A nanobody against a bacterial NAD-dependent protein deacylase

The surface this nanobody covers on its target, a bacterial NAD-dependent protein deacylase, is a mix of loops and helices. The nanobody's CDR3 loop lies among target loops rich in aromatic residues, while CDR1 and CDR2 rest on a largely helical patch. Every structure and every change in binding described here is a computed prediction, not a measurement.

Target sequence: MKKIAVLTGAGVSAESGIATFRDSNGLWENHRVEDVASPEGFARDPGLVLNFYNQRRAQLHTVEPNAGHHLVAALEEDYNVTVITQNIDDLHERAGSTNIIHLHGELLKARPARGDGEVVNWTGDIKLGDTDDKGVQMRPHIVWFGEGVPEIENAAEVVSEADLIIIIGTSMQVYPAAGLVGYAANSVPVVYIDPKPTISYELKRRGNIHLIEKGGSEGMALARKMLPELLND

Starting nanobody: ELQLVESGGGLVQAGGSLTVSCAASGFTFRLYDMGWSRQAPGKERELVAAISTFGDTSYADTVKGRFTISRDNAKNTLYLQMNSLKPEDTAMYYCAKIDGLFGLRLLYWGQGTQVTVSG

In silico complex, binder last:
Amino acid sequence: MKKIAVLTGAGVSAESGIATFRDSNGLWENHRVEDVASPEGFARDPGLVLNFYNQRRAQLHTVEPNAGHHLVAALEEDYNVTVITQNIDDLHERAGSTNIIHLHGELLKARPARGDGEVVNWTGDIKLGDTDDKGVQMRPHIVWFGEGVPEIENAAEVVSEADLIIIIGTSMQVYPAAGLVGYAANSVPVVYIDPKPTISYELKRRGNIHLIEKGGSEGMALARKMLPELLND
Amino acid sequence: ELQLVESGGGLVQAGGSLTVSCAASGFTFRLYDMGWSRQAPGKERELVAAISTFGDTSYADTVKGRFTISRDNAKNTLYLQMNSLKPEDTAMYYCAKIDGLFGLRLLYWGQGTQVTVSG
């Protein structure tokens, strides 16, 4: 079966009603990134940060996958699909995708705040005083500003082996999609789904980039129709 | 551990040239856009040059034509070649990692290297 890498970002989950940081003001649910999404913010006020993610985790239980998530999962009927997502929600899993790399971690997982302790499933609140078996405070298993991205090399390997790349709900102008696409040979077709796509000069020069100027749900429906021809089926 | 370590700063005469460099570690360098910011005394920090993962460059108007940003992905090193230096270029120069976390464009800086242009 042909291998498809599907790179997804906040744009897919926004259609399901999940709020993200606002670019113009740098706020997410009235909080600054430096306060709720950095190691320094956690050290300064761990209760505030834990409550912030508890609220996001609670919200996640109230939303549903949308048609974009379902159409991505449905690709597995015909292709070997790996989803590489910036999203911290579980909506790709709930839609039926079976191979998912979460570059920035997952709301439904927790890990010890320091050390190399085990990542565990966590579906409720994380409270001050919730510790691992070594007494270390638990935190959300989420990549914060200034932290490394442990899954990035795995994602790059998947892209390097892909026969086709779909990019949906995320920008090709910045990490991670911009960097990851460079791991694929220029002969590998890229389907880029964005209502307002912007492509750098170097990506235009690469060629073999197929734009769909639509939102995630409608764009995935159109992309699915294109795949047999792009893969020389 | 994510680290950005700048070097190569110093004292230089107006009209002269200087190259500053930045050694990066603790992240996959080739996957990130990188840049140089500077902060002169009493002024706000400004991004003066940026280079994408694909090699596309951009420059602030105040340095365009005089500064050249480049990267060596094999050595995890970022460079800024500064020519035709002016006293107004005197500043602390910071290597910057450009991150796209959570849909925001965020800059992570090193500790900086001082460039002083006399005359």
């Amino acid at each position: 079966m042909k291998k498809i890498a599907v790179l997804t970002g906040a744009g897919v989950s926004a259609e399901s009603g999940i709020a993200t940081f606002r670019d113009s003001n740098g706020l997410w649910e009235n909080h600054r990134v430096e306060d709720v999404a950095s190691p320094e913010g956690f050290a300064r006020d761990p209760g505030l940060v834990l409550n912030f993610y508890n609220q996001r985790r609670a919200q996640l239980h109230t939303v549903e996958p949308n048609a974009g998530h379902h159409l991505v999962a449905a690709l597995e009927e015909d292709y070997n699909v790996t989803v590489i997502t910036q999203n911290i929600d579980d909506l790709h899993e709930r839609a039926g995708s079976t191979n998912i790399i979460h570059l920035h971690g997952e709301l439904l997982k927790a890990r010890p705040a320091r050390g190399d302790g085990e990542v565990v499933n966590w579906t409720g609140d994380i409270k001050l005083g919730d510790t691992d078996d070594k007494g270390v405070q638990m935190r959300p298993h989420i990549v914060w500003f200034g932290e490394g991205v442990p899954e990035i090399e795995n994602a790059a390997e998947v892209v390097s082996e892909a026969d086709l790349i779909i990019i949906i709900g995320t920008s090709m102008q910045v990490y991670p999609a911009a960097g990851l696409v460079g791991y694929a040979a220029n002969s590998v077709p890229v389907v880029y789904i964005d209502p307002k796509p912007t492509i750098s000069y170097e990506l235009k020069r690469r060629g073999n980039i197929h734009l769909i100027e639509k939102g995630g749900s409608e764009g995935m429906a159109l992309a699915r129709k294109m795949l047999p021809e792009l893969l020389n089926d | 551990e994510l680290q950005l370590v700048e070097s190569g700063g110093g004292l230089v005469q107006a009209g002269g040239s200087l190259t500053v460099s930045c050694a990066a570690s603790g992240f996959t360098f080739r996957l990130y856009d990188m840049g140089w910011s500077r902060q002169a005394p009493g002024k706000e920090r400004e991004l003066v040059a940026a280079i994408s993962t694909f090699g596309d460059t951009s420059y602030a108007d105040t340095v365009k034509g005089r500064f050249t940003i480049s990267r060596d992905n094999a050595k995890n090193t970022l460079y800024l070649q500064m020519n035709s230096l002016k006293p107004e270029d005197t500043a602390m120069y910071y290597c910057a990692k450009i991150d796209g976390l959570f849909g925001l464009r965020l800059l992570y800086w090193g500790q900086g290297t001082q460039v002083t242009v006399s005359g």

Residues are numbered sequentially along each chain, not by an antibody scheme. Each mutant is made from and compared with the current lead, the best design so far.

What is the expected outcome of Y32->P in CDR1 with F54->V in CDR2? Probably much diminished binding. In the starting design, Y32 rests on the target's Y175, and F54 on its A178, E202 and L203. The mutant cannot be placed reliably on the target. Losing two rings may cost packing, and proline may distort CDR1, but these effects cannot be separated.

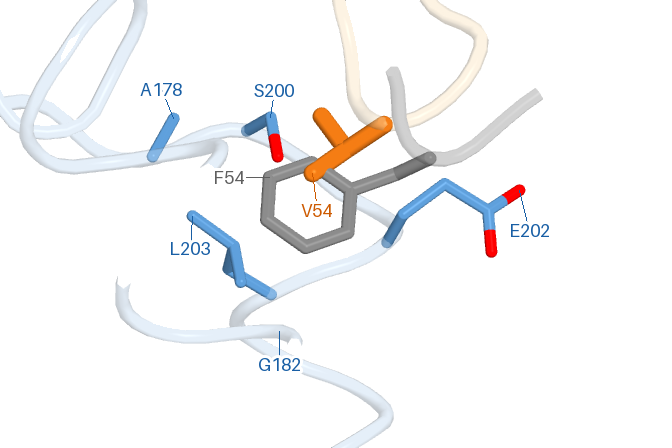
F54->V near target A178, E202 and L203, with the old side chain gray, the new one orange and target residues blue. Here and below, any dashes link polar atoms that lie close in one sampled model; only those that persist from model to model count as bonds in the text.

Which better describes the mutant with Y32->W and, in CDR3, L104->W: a stronger binder than the current lead, or a weaker one? A far weaker one, by prediction. Y32 lies against the target's Y175, and L104 against its F21, G26 and V33. No dependable binding arrangement emerges for the mutant, so it is only an inference that tryptophan is too bulky at one site or both.

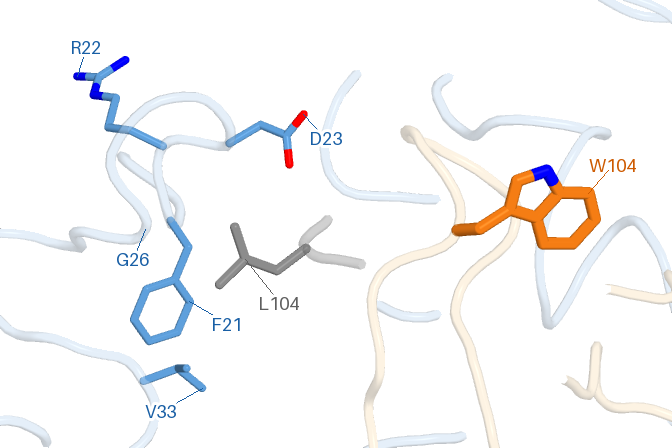
L104->W, laid onto the earlier design's pose, near target F21, G26 and V33.

Does L104->G with R105->Y, both in CDR3, weaken or strengthen the nanobody's grip? It is predicted to weaken it greatly. Glycine has no side chain to replace leucine against the target's F21, G26 and V33, and it may loosen the loop. R105 has no consistent partner to lose, and the mutant's position is too uncertain to show what tyrosine does.

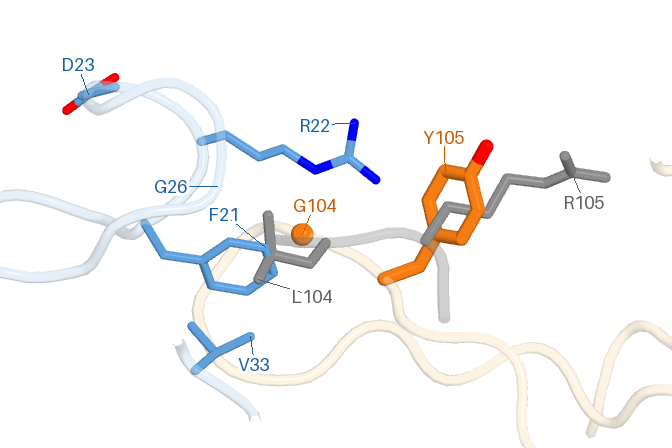
L104->G and R105->Y, with target F21, R22, G26 and V33.

What should be expected of L104->F with L106->R in CDR3? Probably improved binding, and this mutant becomes the current lead. F104 gives up the target's F21, keeps G26 and V33, and adds R22 and L27, suggesting that a flat ring covers this loop better than leucine. R106 loses leucine's contact with target V33 but stays on F145. Elsewhere, the nanobody's L2 leaves target G146, and its D56 trades a close approach to the negative charge of target E202 for a hydrogen bond to that residue's backbone. Neither substitution can take the credit alone.

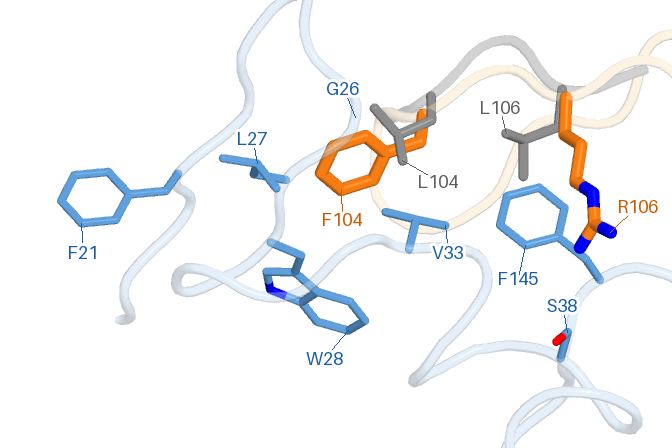
L104->F and L106->R, with target F21, G26, L27, V33 and F145.

Is the mutant with T53->L in CDR2 and Y108->N in CDR3 a stronger or a weaker binder? A much weaker one, as computed. T53 sits against the target's G179 and Y108 against its G146, and glycines let a partner come right up to the backbone. Leucine may crowd the first site and asparagine may cover too little of the second, though there is no trustworthy model of this complex to check.

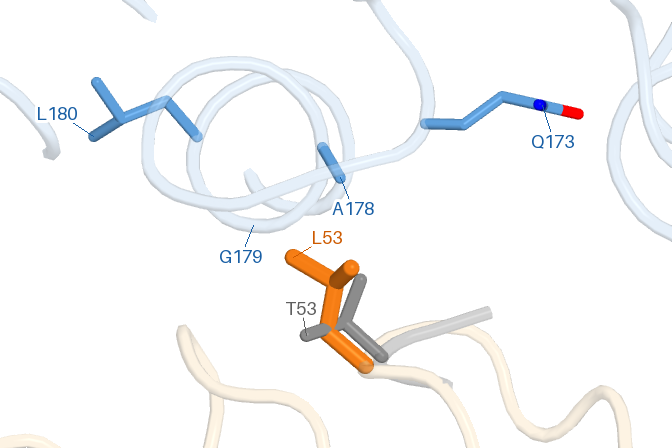
T53->L, laid onto the earlier design's pose, near target A178, G179 and L180.

Does L31->F in CDR1, together with the reversion F104->L, tighten or loosen the grip? It is expected to loosen it. L31 nestles among the target's I152, G179, L180 and Y183; phenylalanine loses G179 and reaches A156 and Y175. The restored L104 regains target F21 and keeps V33 but lets go of R22, G26 and L27. The nanobody's D56 also loses a hydrogen bond to target S200 and again nears the charge of E202. Either substitution could be responsible.

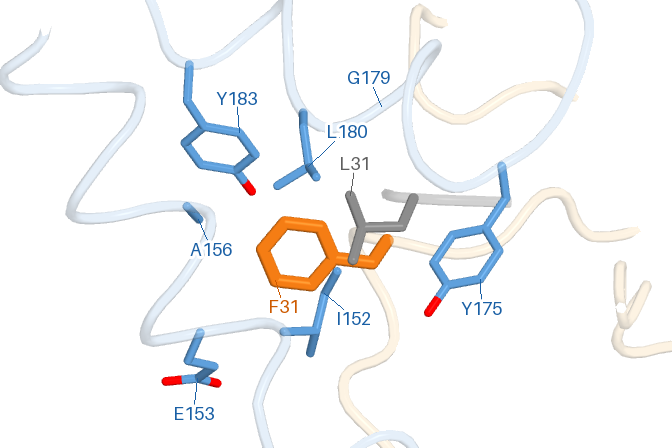
L31->F among target I152, A156, Y175, L180 and Y183.

What is the likely outcome of Y32->H with R105->N? Probably a large drop in binding. H32 still meets the target's Y175, and N105 brushes its Q173 and V174, whereas arginine has no lasting contact. However, the nanobody's L31 slips off target G179 and L180, and D56 loses its bond to target S200. Tyrosine may help seat CDR1, or R105 may support the binding shape indirectly.

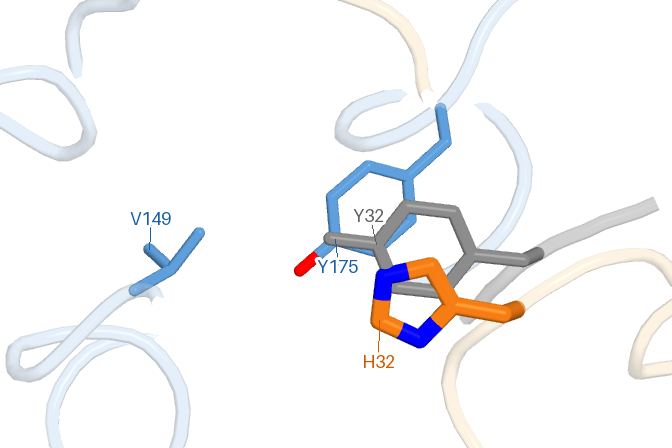
Y32->H beside target V149 and Y175.

Which describes the mutant with L31->F and T53->I, stronger or weaker than the current lead? Weaker, the prediction says. F31 keeps leucine's partners and adds the target's A156, while I53 stays on target G179 as threonine does. Yet D56 loses its hydrogen bonds to target S200 and the E202 backbone. The extra bulk may shift CDR2, so that packing gained in one place costs polar bonds in another.

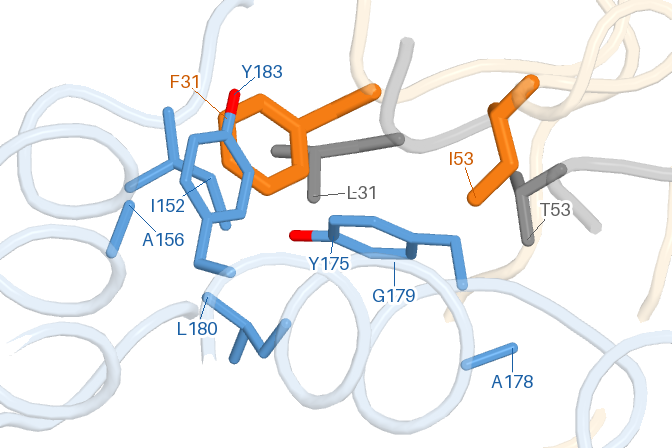
L31->F and T53->I, with target I152, A156, G179 and Y183.

Does T28->S in CDR1 weaken or strengthen the grip? Neither: the predicted grip is essentially unchanged, and the current lead stays. Threonine only grazes the target's I152 and Y183, and serine grazes I152. The missing methyl group seems to matter little at this edge of the interface.

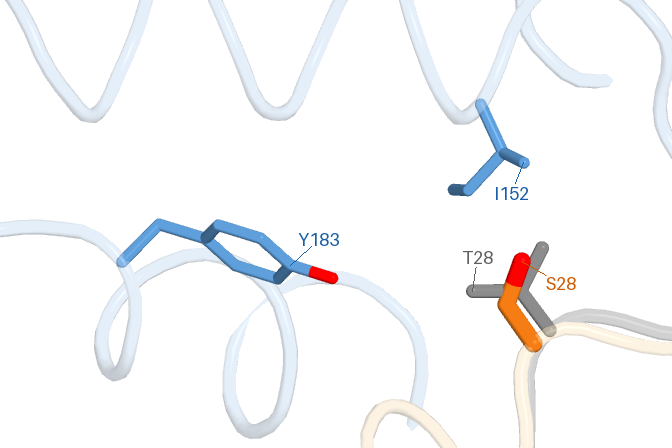
T28->S near target I152 and Y183.

What is expected when F54->G is paired with L101->K in CDR3? Probably diminished binding. Glycine gives up the ring's packing against the target's A178, V181 and L203, and nearby D56 loses its bonds to target S200 and E202. K101 keeps leucine's contacts with target H104, V143, W144 and F145, presumably through its hydrocarbon stem, but brings a charge into largely nonpolar surroundings. Both substitutions may contribute.

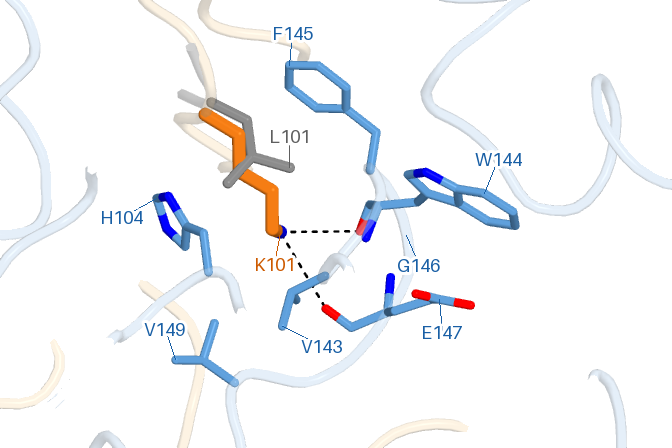
L101->K with target H104, V143, W144 and F145.

Is the CDR2 mutant D56->L a stronger binder or a weaker one? It is modelled as weaker. Aspartate hydrogen bonds to the target's S200 and to the backbone of its Y201 and E202. Leucine's side chain cannot make these bonds and leans on target L203 instead. A new salt bridge between the nanobody's R30 and target E153 does not make up the difference. With only one substitution involved, this suggests that the polar bonds are worth keeping, even beside an acidic target residue.

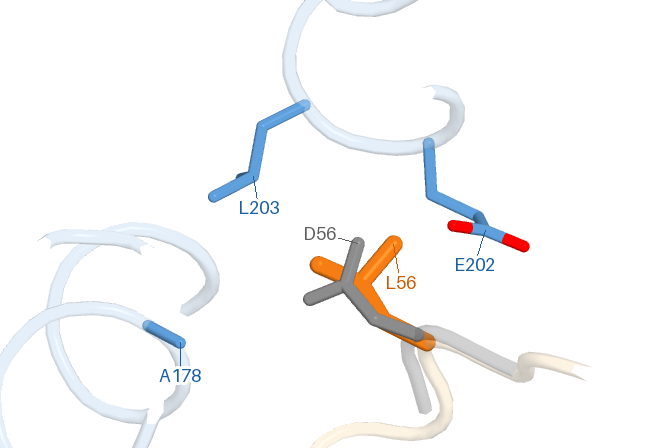
D56->L, with the old binder laid onto the new pose, near target A178, E202 and L203.

Do S58->T in CDR2 and D99->E in CDR3 weaken or strengthen the hold on the target? They are predicted to strengthen it, and both pass into the current lead. Position 58 has no regular contact either way. E99, like aspartate, lies against target F145 and hydrogen bonds to the backbone of G146. The nanobody's F104 now also reaches target F145, so the longer glutamate may let CDR3 settle differently, but the contacts do not reveal which substitution helps.

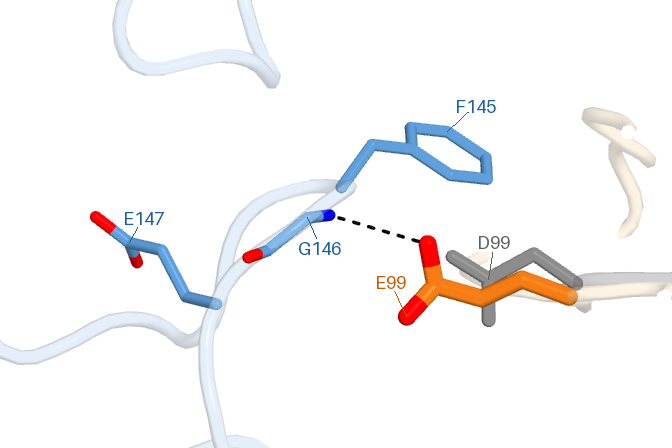
D99->E beside target F145, G146 and E147.

What is the expected outcome of T28->S in this new background? Probably improved binding, making this mutant the current lead. Threonine lightly touches the target's I152, E153 and Y183, and serine only I152 and E153. Over in CDR3, F102 gains target F21 and H104 while leaving A37. The local contacts do not explain the gain, and since the same substitution is neutral earlier, it is weak evidence for a general preference for serine.

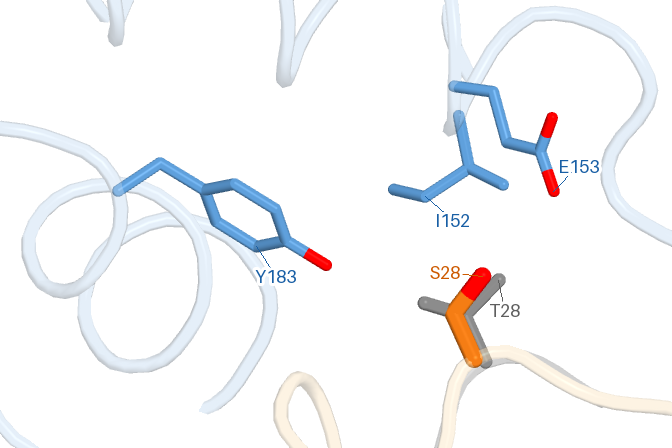
T28->S near target I152, E153 and Y183.

Which better describes the L101->S mutant, a stronger binder or a weaker one? A far weaker one is predicted. Leucine fits against the target's H104, V143, W144 and F145, and with serine the nanobody finds no convincing placement. A small polar side chain probably cannot cover this hydrophobic patch, which points to L101 as an anchor.

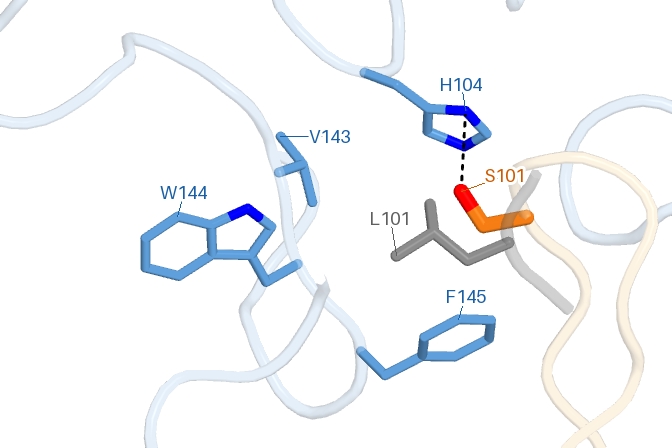
L101->S with target H104, V143, W144 and F145.

The best design overall carries T28->S, S58->T, D99->E, L104->F and L106->R. It is predicted to bind far better than the starting nanobody, with moderate confidence in the modelled interface.

Final nanobody: ELQLVESGGGLVQAGGSLTVSCAASGFSFRLYDMGWSRQAPGKERELVAAISTFGDTTYADTVKGRFTISRDNAKNTLYLQMNSLKPEDTAMYYCAKIEGLFGFRRLYWGQGTQVTVSG

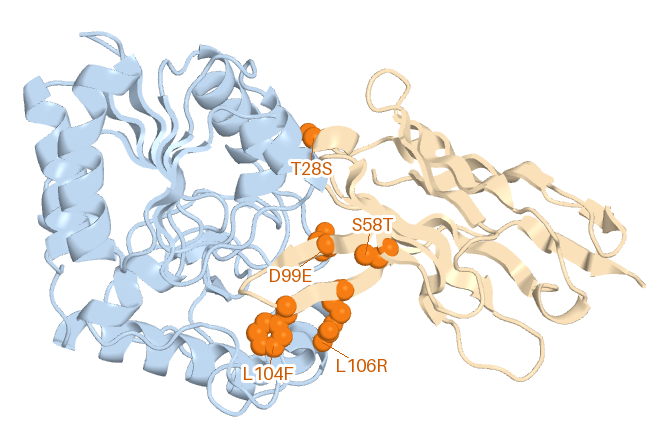
The whole final complex, with the target pale blue, the nanobody pale orange and side chains that differ from the start as orange spheres.

What does this target want from a binder? The predictions favor a hydrophobic CDR3, with leucine at 101 against target H104 and V143 to F145, and phenylalanine at 104 against target R22, G26 to W28 and V33. The nanobody's F102 is also well surrounded, though never varied. Its E99 and Y108 hydrogen bond to the backbone of target G146, and R106 rests on target F145. In CDR2, the predictions favor aspartate at 56 for bonding to target S200 to E202. Paired substitutions more tentatively support keeping a compact T53, an aromatic F54, and L31 and Y32 in CDR1.

The clearest things to avoid are a small polar residue at 101 and a nonpolar one at 56. Extra bulk at 31 or 53, replacements for Y32, F54, R105 or Y108, and glycine or tryptophan at 104 all accompany weaker predicted binding, though always alongside a second substitution.